Student: The target is the flagellar biosynthesis protein FlgN from Aeromonadales.

Target sequence: MSLAALLTQQKSQLELLLEITQQELELIVKRQALDLPALAERKQTLLINIQNTDAELASHEERERLTTDFQPQVDSLRQLVTTCQEQSAVAEQLLEQSLNGVRQLANILSRLHERQSMTYDQKGHTKGINKGSGFKV

Starting minibinder: NEKSIFKIYIKLFKFFLKKLKKLVAFIKRNSGGGGGGSEEEEELIIIAIYALYQAVFRLLLFQLSNILRRAIYIIYEEKKKKKKKN

Predicted starting complex, target first:
């Protein structure tokens, strides 16, 4: 595949990733959390394809042209990644705000259940969520 | 090394995604039966899990940015060194 075609493919993949990130923000704002996993699946597929295209660019016979003839295209790709990072940070802030609301609600519910056992806040539940991680990076 | 880290994060991402999809399917099937308050609590749990997923996604984006920059830098240093046509 030509160097120009790989750069075009990567640009299209990053643009789609950005579009999905924008849709993700809409779902978070609209409190439509049940639809988020479908977007996450599309993001996963794109990330794999983006990594594969990056590997092809880095090993290409004409890869030296990335620093000469194709420098503007490379700069455009870098900007798209930066934009994706910025929008993902906004999404994370919105999710964090939602999580703060959950903690406040949990505190209110704990006070309403004052006659109940004080084991309401069980630390073991968080360990059950993280079962797939036996290895550290 | 960075390729290995990326694959580890992708495997973790796939694992969370499968669990999330099963949870959503379970919620949608059972909430048709009429548990409205329960559905909102499950949506908050989905948001919590999705926040963890989003953190992994940001780490993956950071790895991609480093790879793109490092690949071009390495090519530039190779060009600068030698490997001229004989």
């Amino acid at each position: 595949m030509s160097l120009a075609a790989l750069l075009t493919q990567q640009k299209s993949q990053l643009e789609l990733l950005l579009e999905i990130t924008q849709q993700e923000l809409e779902l978070i704002v609209k409190r439509q959390a049940l639809d988020l996993p479908a977007l996450a699946e599309r993001k996963q597929t794109l990330l794999i394809n983006i990594q594969n295209t990056d590997a092809e660019l880095a090993s290409h016979e004409e890869r030296e042209r990335l620093t000469t003839d194709f420098q503007p295209q490379v700069d455009s790709l870098r900007q798209l990644v930066t934009t994706c990072q910025e929008q993902s940070a906004v999404a994370e802030q919105l999710l964090e705000q939602s999580l703060n609301g959950v903690r406040q609600l949990a505190n209110i519910l704990s006070r309403l259940h004052e006659r109940q056992s004080m084991t309401y806040d069980q630390k073991g539940h968080t360990k059950g969520i993280n079962k797939g991680s036996g290895f550290k990076v | 090394n960075e390729k290995s880290i990326f694959k580890i994060y992708i495997k973790l991402f796939k694992f969370f995604l499968k669990k999330l999809k099963k949870l959503v399917a379970f919620i949608k099937r059972n909430s048709g039966g009429g548990g409205g308050g329960s559905e909102e609590e499950e949506e908050l749990i989905i948001i919590a899990i999705y926040a963890l997923y989003q953190a992994v996604f940001r780490l993956l984006l950071f790895q991609l940015s480093n790879i793109l920059r490092r690949a071009i830098y390495i090519i530039y240093e190779e060009k600068k060194k030698k490997k001229k046509k004989n």

Tutor: All structures and binding effects we discuss are computed predictions, not measurements.

Student: The first variant is L20E+F57M+I75L. Binder Leu20 touches target Pro37, Phe57 lies against target Leu17, Lys43, Leu47 and Ser88, and Ile75 meets target Arg63 and Glu64. What happens?

Tutor: It is predicted to impair binding, and no reliable bound arrangement emerges. Charging a nonpolar contact or removing a broad aromatic ring could each be costly, but their effects are entangled. The starting design remains the parent, the best so far.

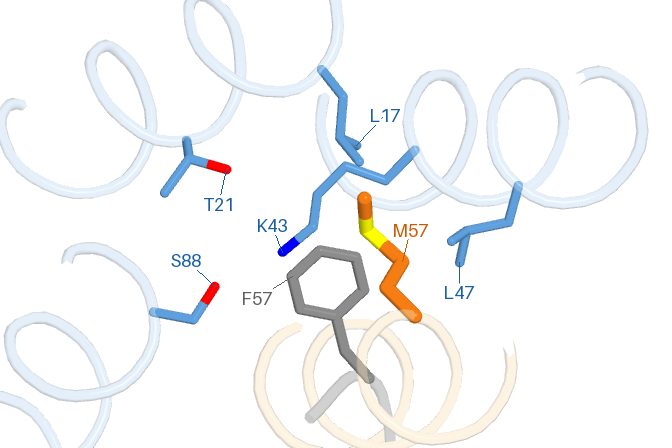
F57M, overlaid on the parent's pose near target Leu17, Lys43, Leu47 and Ser88, with the old side chain gray, the new one orange and target residues blue. Throughout, dashed lines are the polar contacts of just the one model drawn; the description keeps to bonds found in a majority of the models.

Student: What about F16Y+R58D+L60V? Binder Phe16 has no steady contact, Arg58 forms a salt bridge with target Glu92 beside Ser88 and Ala89, and Leu60 touches target Leu47.

Tutor: This too is predicted to impair binding, again leaving the placement uncertain. An aspartate could repel target Glu92, and valine has less reach, though neither is tested alone.

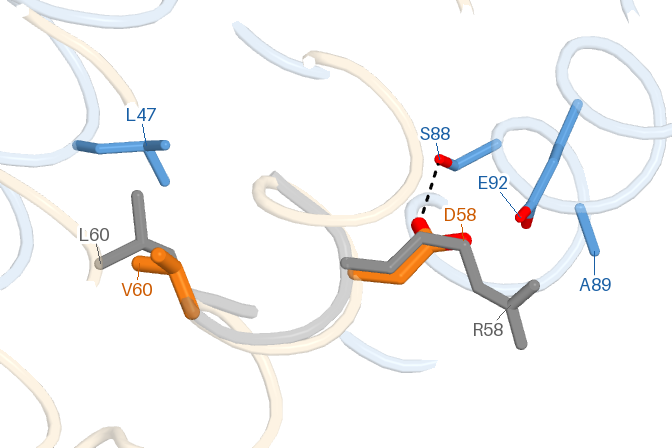
R58D and L60V with target Leu47, Ser88, Ala89 and Glu92.

Student: And A55R? Binder Ala55 only grazes target Glu92.

Tutor: It is predicted to improve binding and becomes the parent. Arg55 forms salt bridges with target Glu92 and Glu96, so a long, positive side chain seems to exploit an acidic patch that alanine hardly reaches.

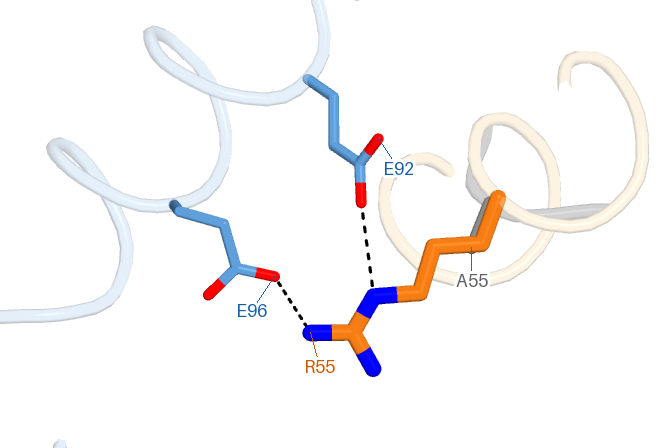
A55R with target Glu92 and Glu96.

Student: Next is L64Q. Binder Leu64 rests against target Ile50 and Gln51.

Tutor: The change is predicted to impair binding, so it is dropped. Gln64 only brushes target Ile50, Gln51 and Asp54, and binder Lys79 loses a hydrogen bond to target Thr67. A polar amide probably fits this spot less well than leucine's hydrocarbon.

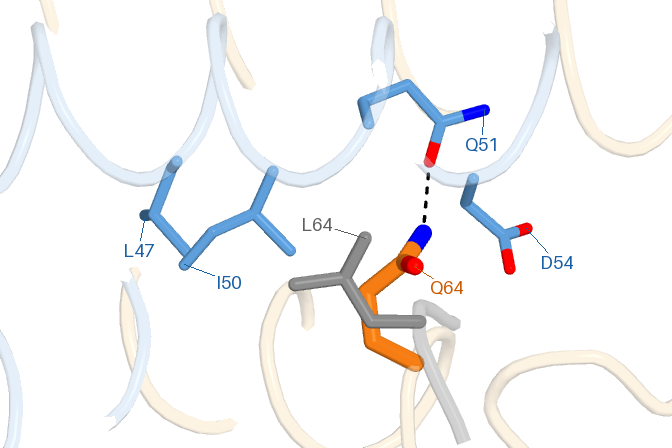
L64Q with target Leu47, Ile50, Gln51 and Asp54.

Student: How does E2L+S65D fare? Binder Glu2 has no lasting contact, and Ser65 skims target Val81 and Gln85.

Tutor: Predicted binding is about the same, and the parent stays. Leu2 finds no partner, while Asp65 forms a salt bridge with target Arg78. Packing shifts elsewhere, with gains and losses that may mask any benefit.

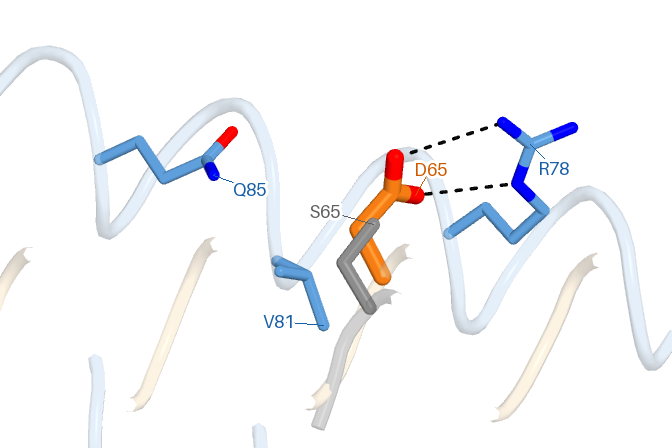
S65D with target Arg78, Val81 and Gln85.

Student: Consider R69K+A71R. Binder Arg69 hardly touches target Arg78, and Ala71 sits against target Ala58.

Tutor: The pair is predicted to leave binding essentially unchanged and is not kept. Lys69 stays marginal. Arg71 adds a salt bridge to target Asp54 and contact with Leu66, but losses elsewhere, including binder Gln54's hydrogen bond to the target Ser88 backbone, may offset that.

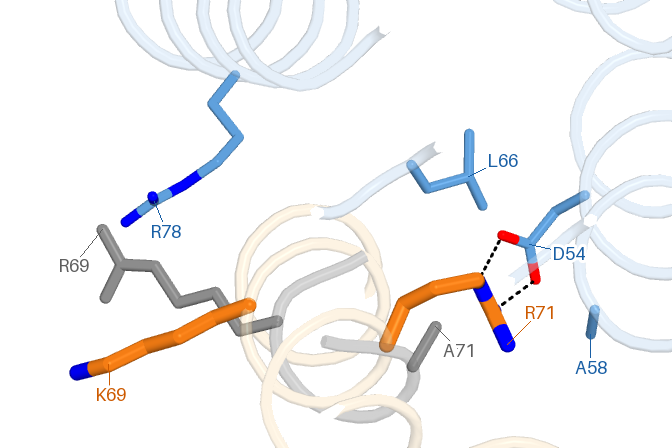
A71R and R69K with target Asp54, Ala58, Leu66 and Arg78.

Student: What of F13L+I27V+A51I? Binder Phe13 contacts target Lys43, Gln44 and Leu47, Ile27 touches target Leu34, and Ala51 touches target Leu95.

Tutor: Together they are predicted to improve binding greatly, and all carry forward. Ile51 spans target Leu95, Glu96 and Leu99, Val27 keeps its contact, and Leu13 largely withdraws. Isoleucine filling out a nonpolar patch is an attractive explanation, but the smaller residues might also let the helices settle better.

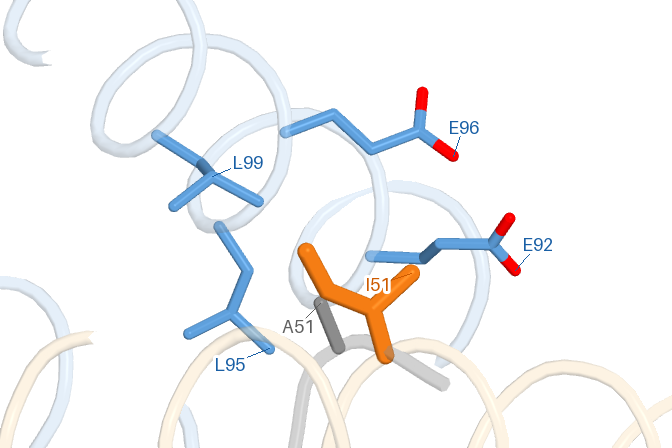
A51I with target Glu92, Leu95, Glu96 and Leu99.

Student: Then comes E43Q+L61K+K79S. Binder Glu43 touches target Leu34, Leu61 nestles against target Cys84 and Gln85, and Lys79 brushes target Glu64 and Thr67.

Tutor: These are predicted to impair binding severely, so the parent stands. Lys61 only grazes target Ser88, Ser79 loses contact, and Gln43 drifts toward target Leu105 and Leu109, suggesting a shifted pose. Putting a charge in Leu61's place is a plausible cause, though not isolated.

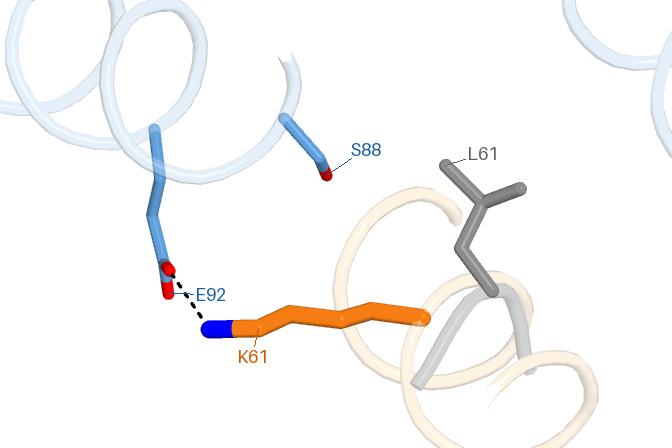
L61K near target Ser88 and Glu92, with the old binder overlaid on the new pose.

Student: What does A71I do? Binder Ala71 still touches target Ala58.

Tutor: Little changes in predicted binding, and alanine stays. Ile71 touches the same residue, so the extra bulk apparently finds nothing more to grip.

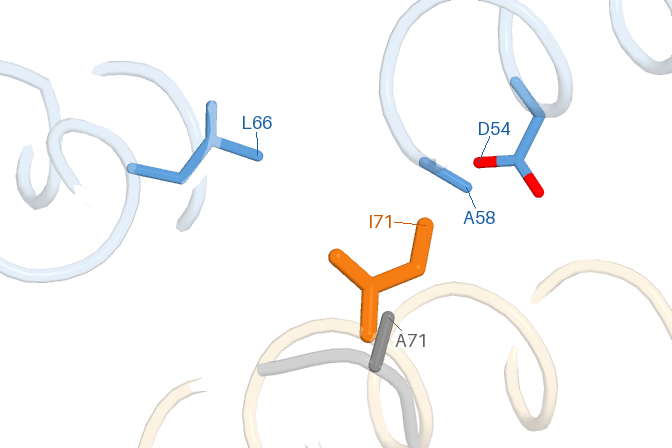
A71I with target Asp54, Ala58 and Leu66.

Student: And R58T+F62L? Binder Arg58 pairs with target Glu92 and lies along Ser88 and Ala89, while Phe62 skims target Gln85.

Tutor: The combination is predicted to impair binding and is discarded. Thr58 scarcely reaches target Ser88 and Glu92, while Leu62 remains peripheral. Losing the salt bridge and packing is the likelier cause, consistent with the variant containing R58D, although both carry other changes.

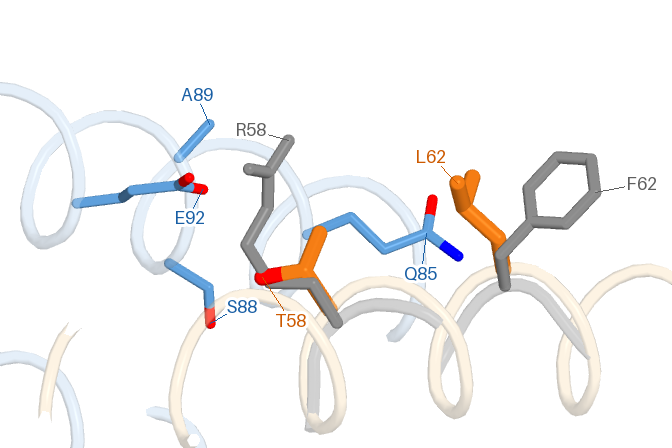
R58T and F62L with target Gln85, Ser88, Ala89 and Glu92.

Student: Take L17T+Y53L+I75L. Binder Leu17 touches target Pro37 and Glu41, Tyr53 hydrogen-bonds to target Gln44 and the Ala40 backbone, and Ile75 meets target Arg63 and Glu64.

Tutor: This set is predicted to impair binding, so it is left behind. Leu53 touches target Ala40 but has no hydroxyl for those hydrogen bonds. Thr17 keeps only target Glu41, and Leu75 only target Glu64. Any of these losses could contribute.

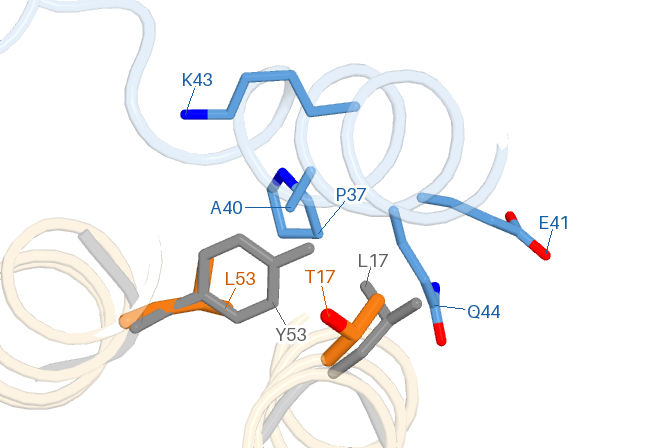
L17T and Y53L with target Pro37, Ala40, Glu41, Lys43 and Gln44.

Student: How about Q54L+A71R? Binder Gln54 hydrogen-bonds to target Lys43 and the Ser88 backbone and touches Glu92. Ala71 rests on target Ala58.

Tutor: The pair is predicted to improve binding, giving a new parent. Leu54 trades the hydrogen bonds for packing against target Ala91 and Glu92, while Arg71 again reaches target Asp54 and Leu66. A71R brought no gain alongside R69K, which hints that nonpolar packing at binder position 54 helps. That was a different parent, though, so the credit remains uncertain.

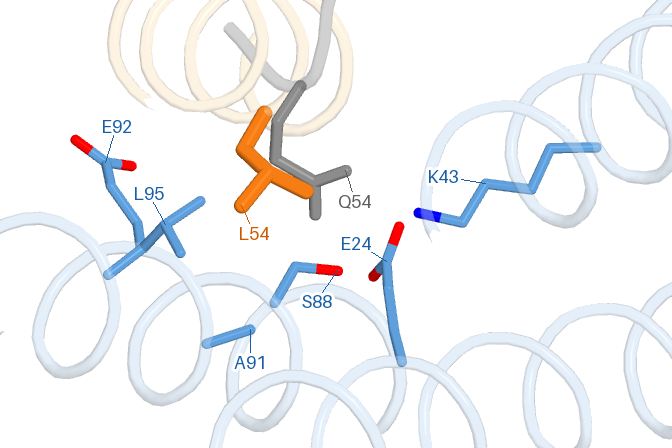
Q54L with target Lys43, Ser88, Ala91, Glu92 and Leu95.

Student: Next, V24T+I72V. Binder Val24 touches target Pro37, and Ile72 touches target Thr67.

Tutor: They are predicted to make little difference to binding and are not adopted. Thr24 only brushes target Leu34 and Pro37, while Val72 keeps its contact. Both positions seem to tolerate a residue of similar shape.

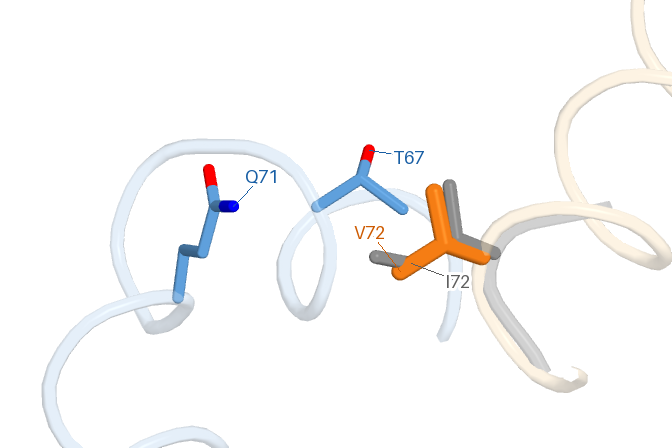
I72V with target Thr67 and Gln71.

Student: What about L17K? Binder Leu17 now lies against target Ala40, Glu41 and Gln44.

Tutor: Predicted binding holds about level, so leucine stays. Lys17 preserves those contacts and adds a salt bridge to target Glu41. Its hydrocarbon stem probably substitutes for leucine, while a charge pair exposed to water may add little.

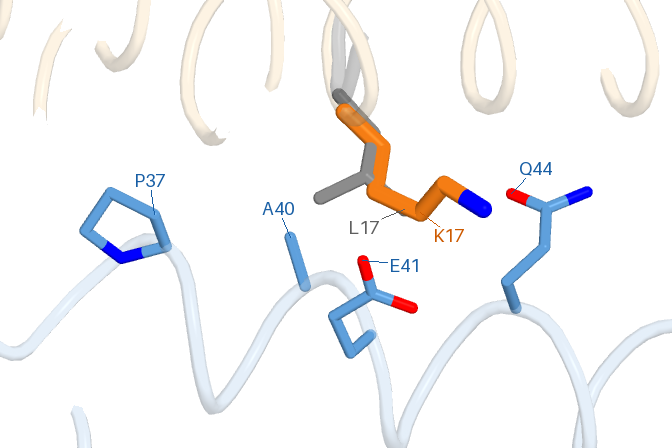
L17K with target Pro37, Ala40, Glu41 and Gln44.

Student: And L61Q? Binder Leu61 sits against target Val81, Cys84 and Gln85.

Tutor: That change is predicted to impair binding sharply and is rejected. Gln61 hydrogen-bonds to target Ser88, with a backbone hydrogen bond involving target Gln85, but loses target Val81 and Cys84. Polar bonds apparently cannot replace this nonpolar fit, which also agrees with the variant containing L61K.

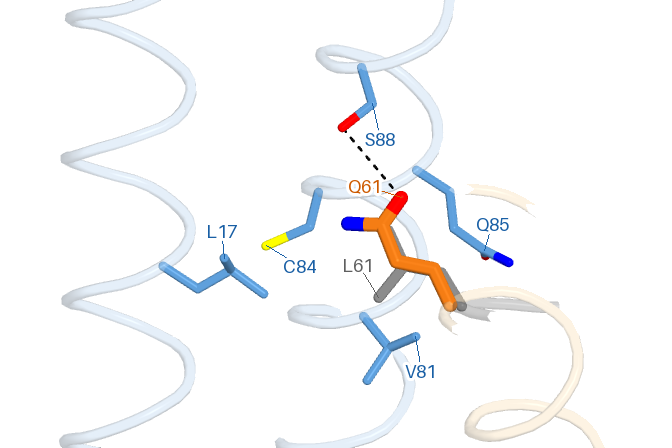
L61Q with target Val81, Cys84, Gln85 and Ser88.

Student: Consider K28R+S65D+I74G. Binder Lys28 and Ile74 have no consistent contacts, and Ser65 grazes target Val81 and Gln85.

Tutor: Binding is predicted to stay much the same, and so the parent is retained. Arg28 pairs with target Asp35 and Asp65 with target Arg78, while Gly74 makes no steady contact. Glycine's tendency to loosen helices could hide a gain, but the earlier variant containing S65D showed none either.

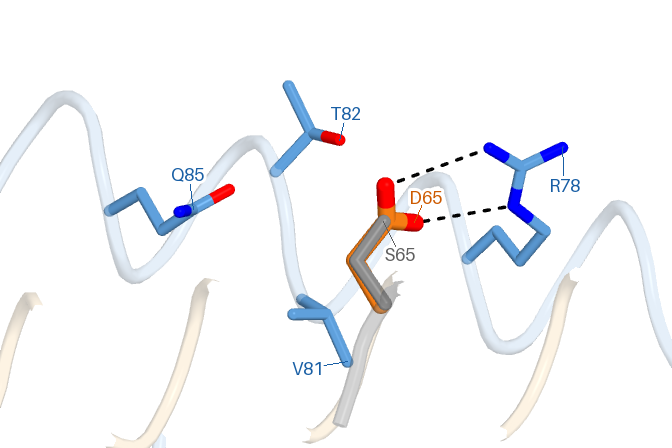
S65D with target Arg78, Val81, Thr82 and Gln85.

Student: What happens with L61Y? The parent's Leu61 still contacts target Val81, Cys84 and Gln85.

Tutor: Tyrosine is predicted to impair binding by a wide margin, so leucine remains. Tyr61 touches target Leu17, Cys84, Gln85 and Ser88 but loses Val81, and binder Ile10 loses its contacts with target Gln44 and Gln51. The bulky, hydroxyl-tipped ring may unsettle the fit. Taken with lysine and glutamine, this suggests the site prefers a compact, nonpolar side chain.

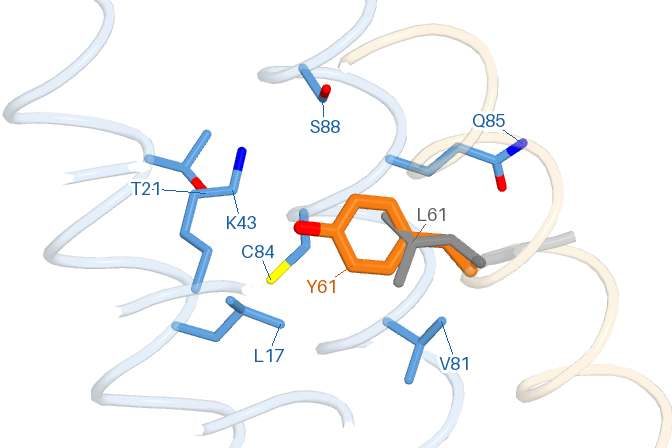
L61Y with target Leu17, Val81, Cys84, Gln85 and Ser88.

Student: And R69K alone? Binder Arg69 now leans on target Arg78.

Tutor: It is predicted to have no clear effect on binding and is not kept. Lys69 makes the same contact, as one might expect from another long, positive side chain.

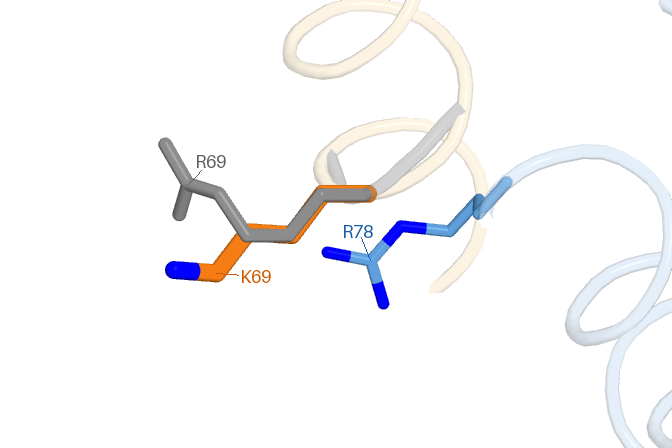
R69K with target Arg78.

Student: Which design is best overall?

Tutor: The one carrying F13L+I27V+A51I+Q54L+A55R+A71R. It is predicted to bind far better than the start, with a confidently modelled interface.

Its sequence: NEKSIFKIYIKLLKFFLKKLKKLVAFVKRNSGGGGGGSEEEEELIIIAIYILYLRVFRLLLFQLSNILRRRIYIIYEEKKKKKKKN

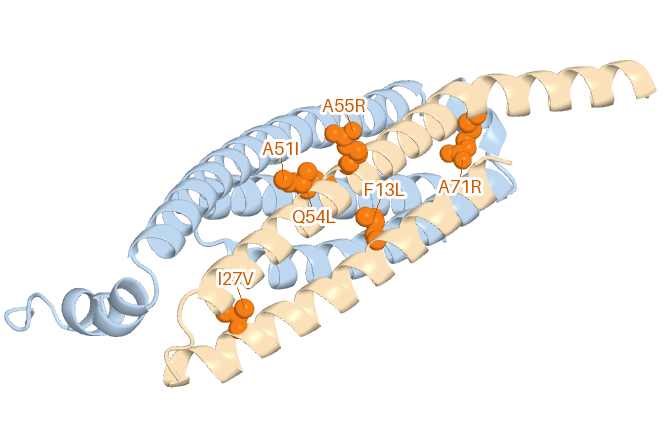
The final complex, with the target pale blue, the binder pale orange and side chains that differ from the start as orange spheres.

Student: So what does this target want from a binder?

Tutor: The predictions favor a nonpolar face along the binder's second helix. The clearest requirements are leucine at binder position 61, against target Val81, Cys84 and Gln85, and leucine over glutamine at 64. Binder Ile51, by target Leu95 and Leu99, and Leu54, by target Ala91, extend that face, though both arrived with other changes. Binder Tyr53 and Phe57 look worth keeping, on the evidence of combined changes only.

They also favor long, positive side chains facing target Glu92 and Glu96: binder Arg55 helps by itself, and both variants lacking Arg58 fare worse. Extra salt bridges from binder positions 17, 28 and 65 bring no evident gain, and the one from Arg71 is of uncertain value.

What the predictions disfavor is a polar or bulky replacement for binder Leu61, a polar one for Leu64 and, more tentatively, a short or acidic residue at 58. New contacts do not reliably compensate for disturbing that nonpolar fit.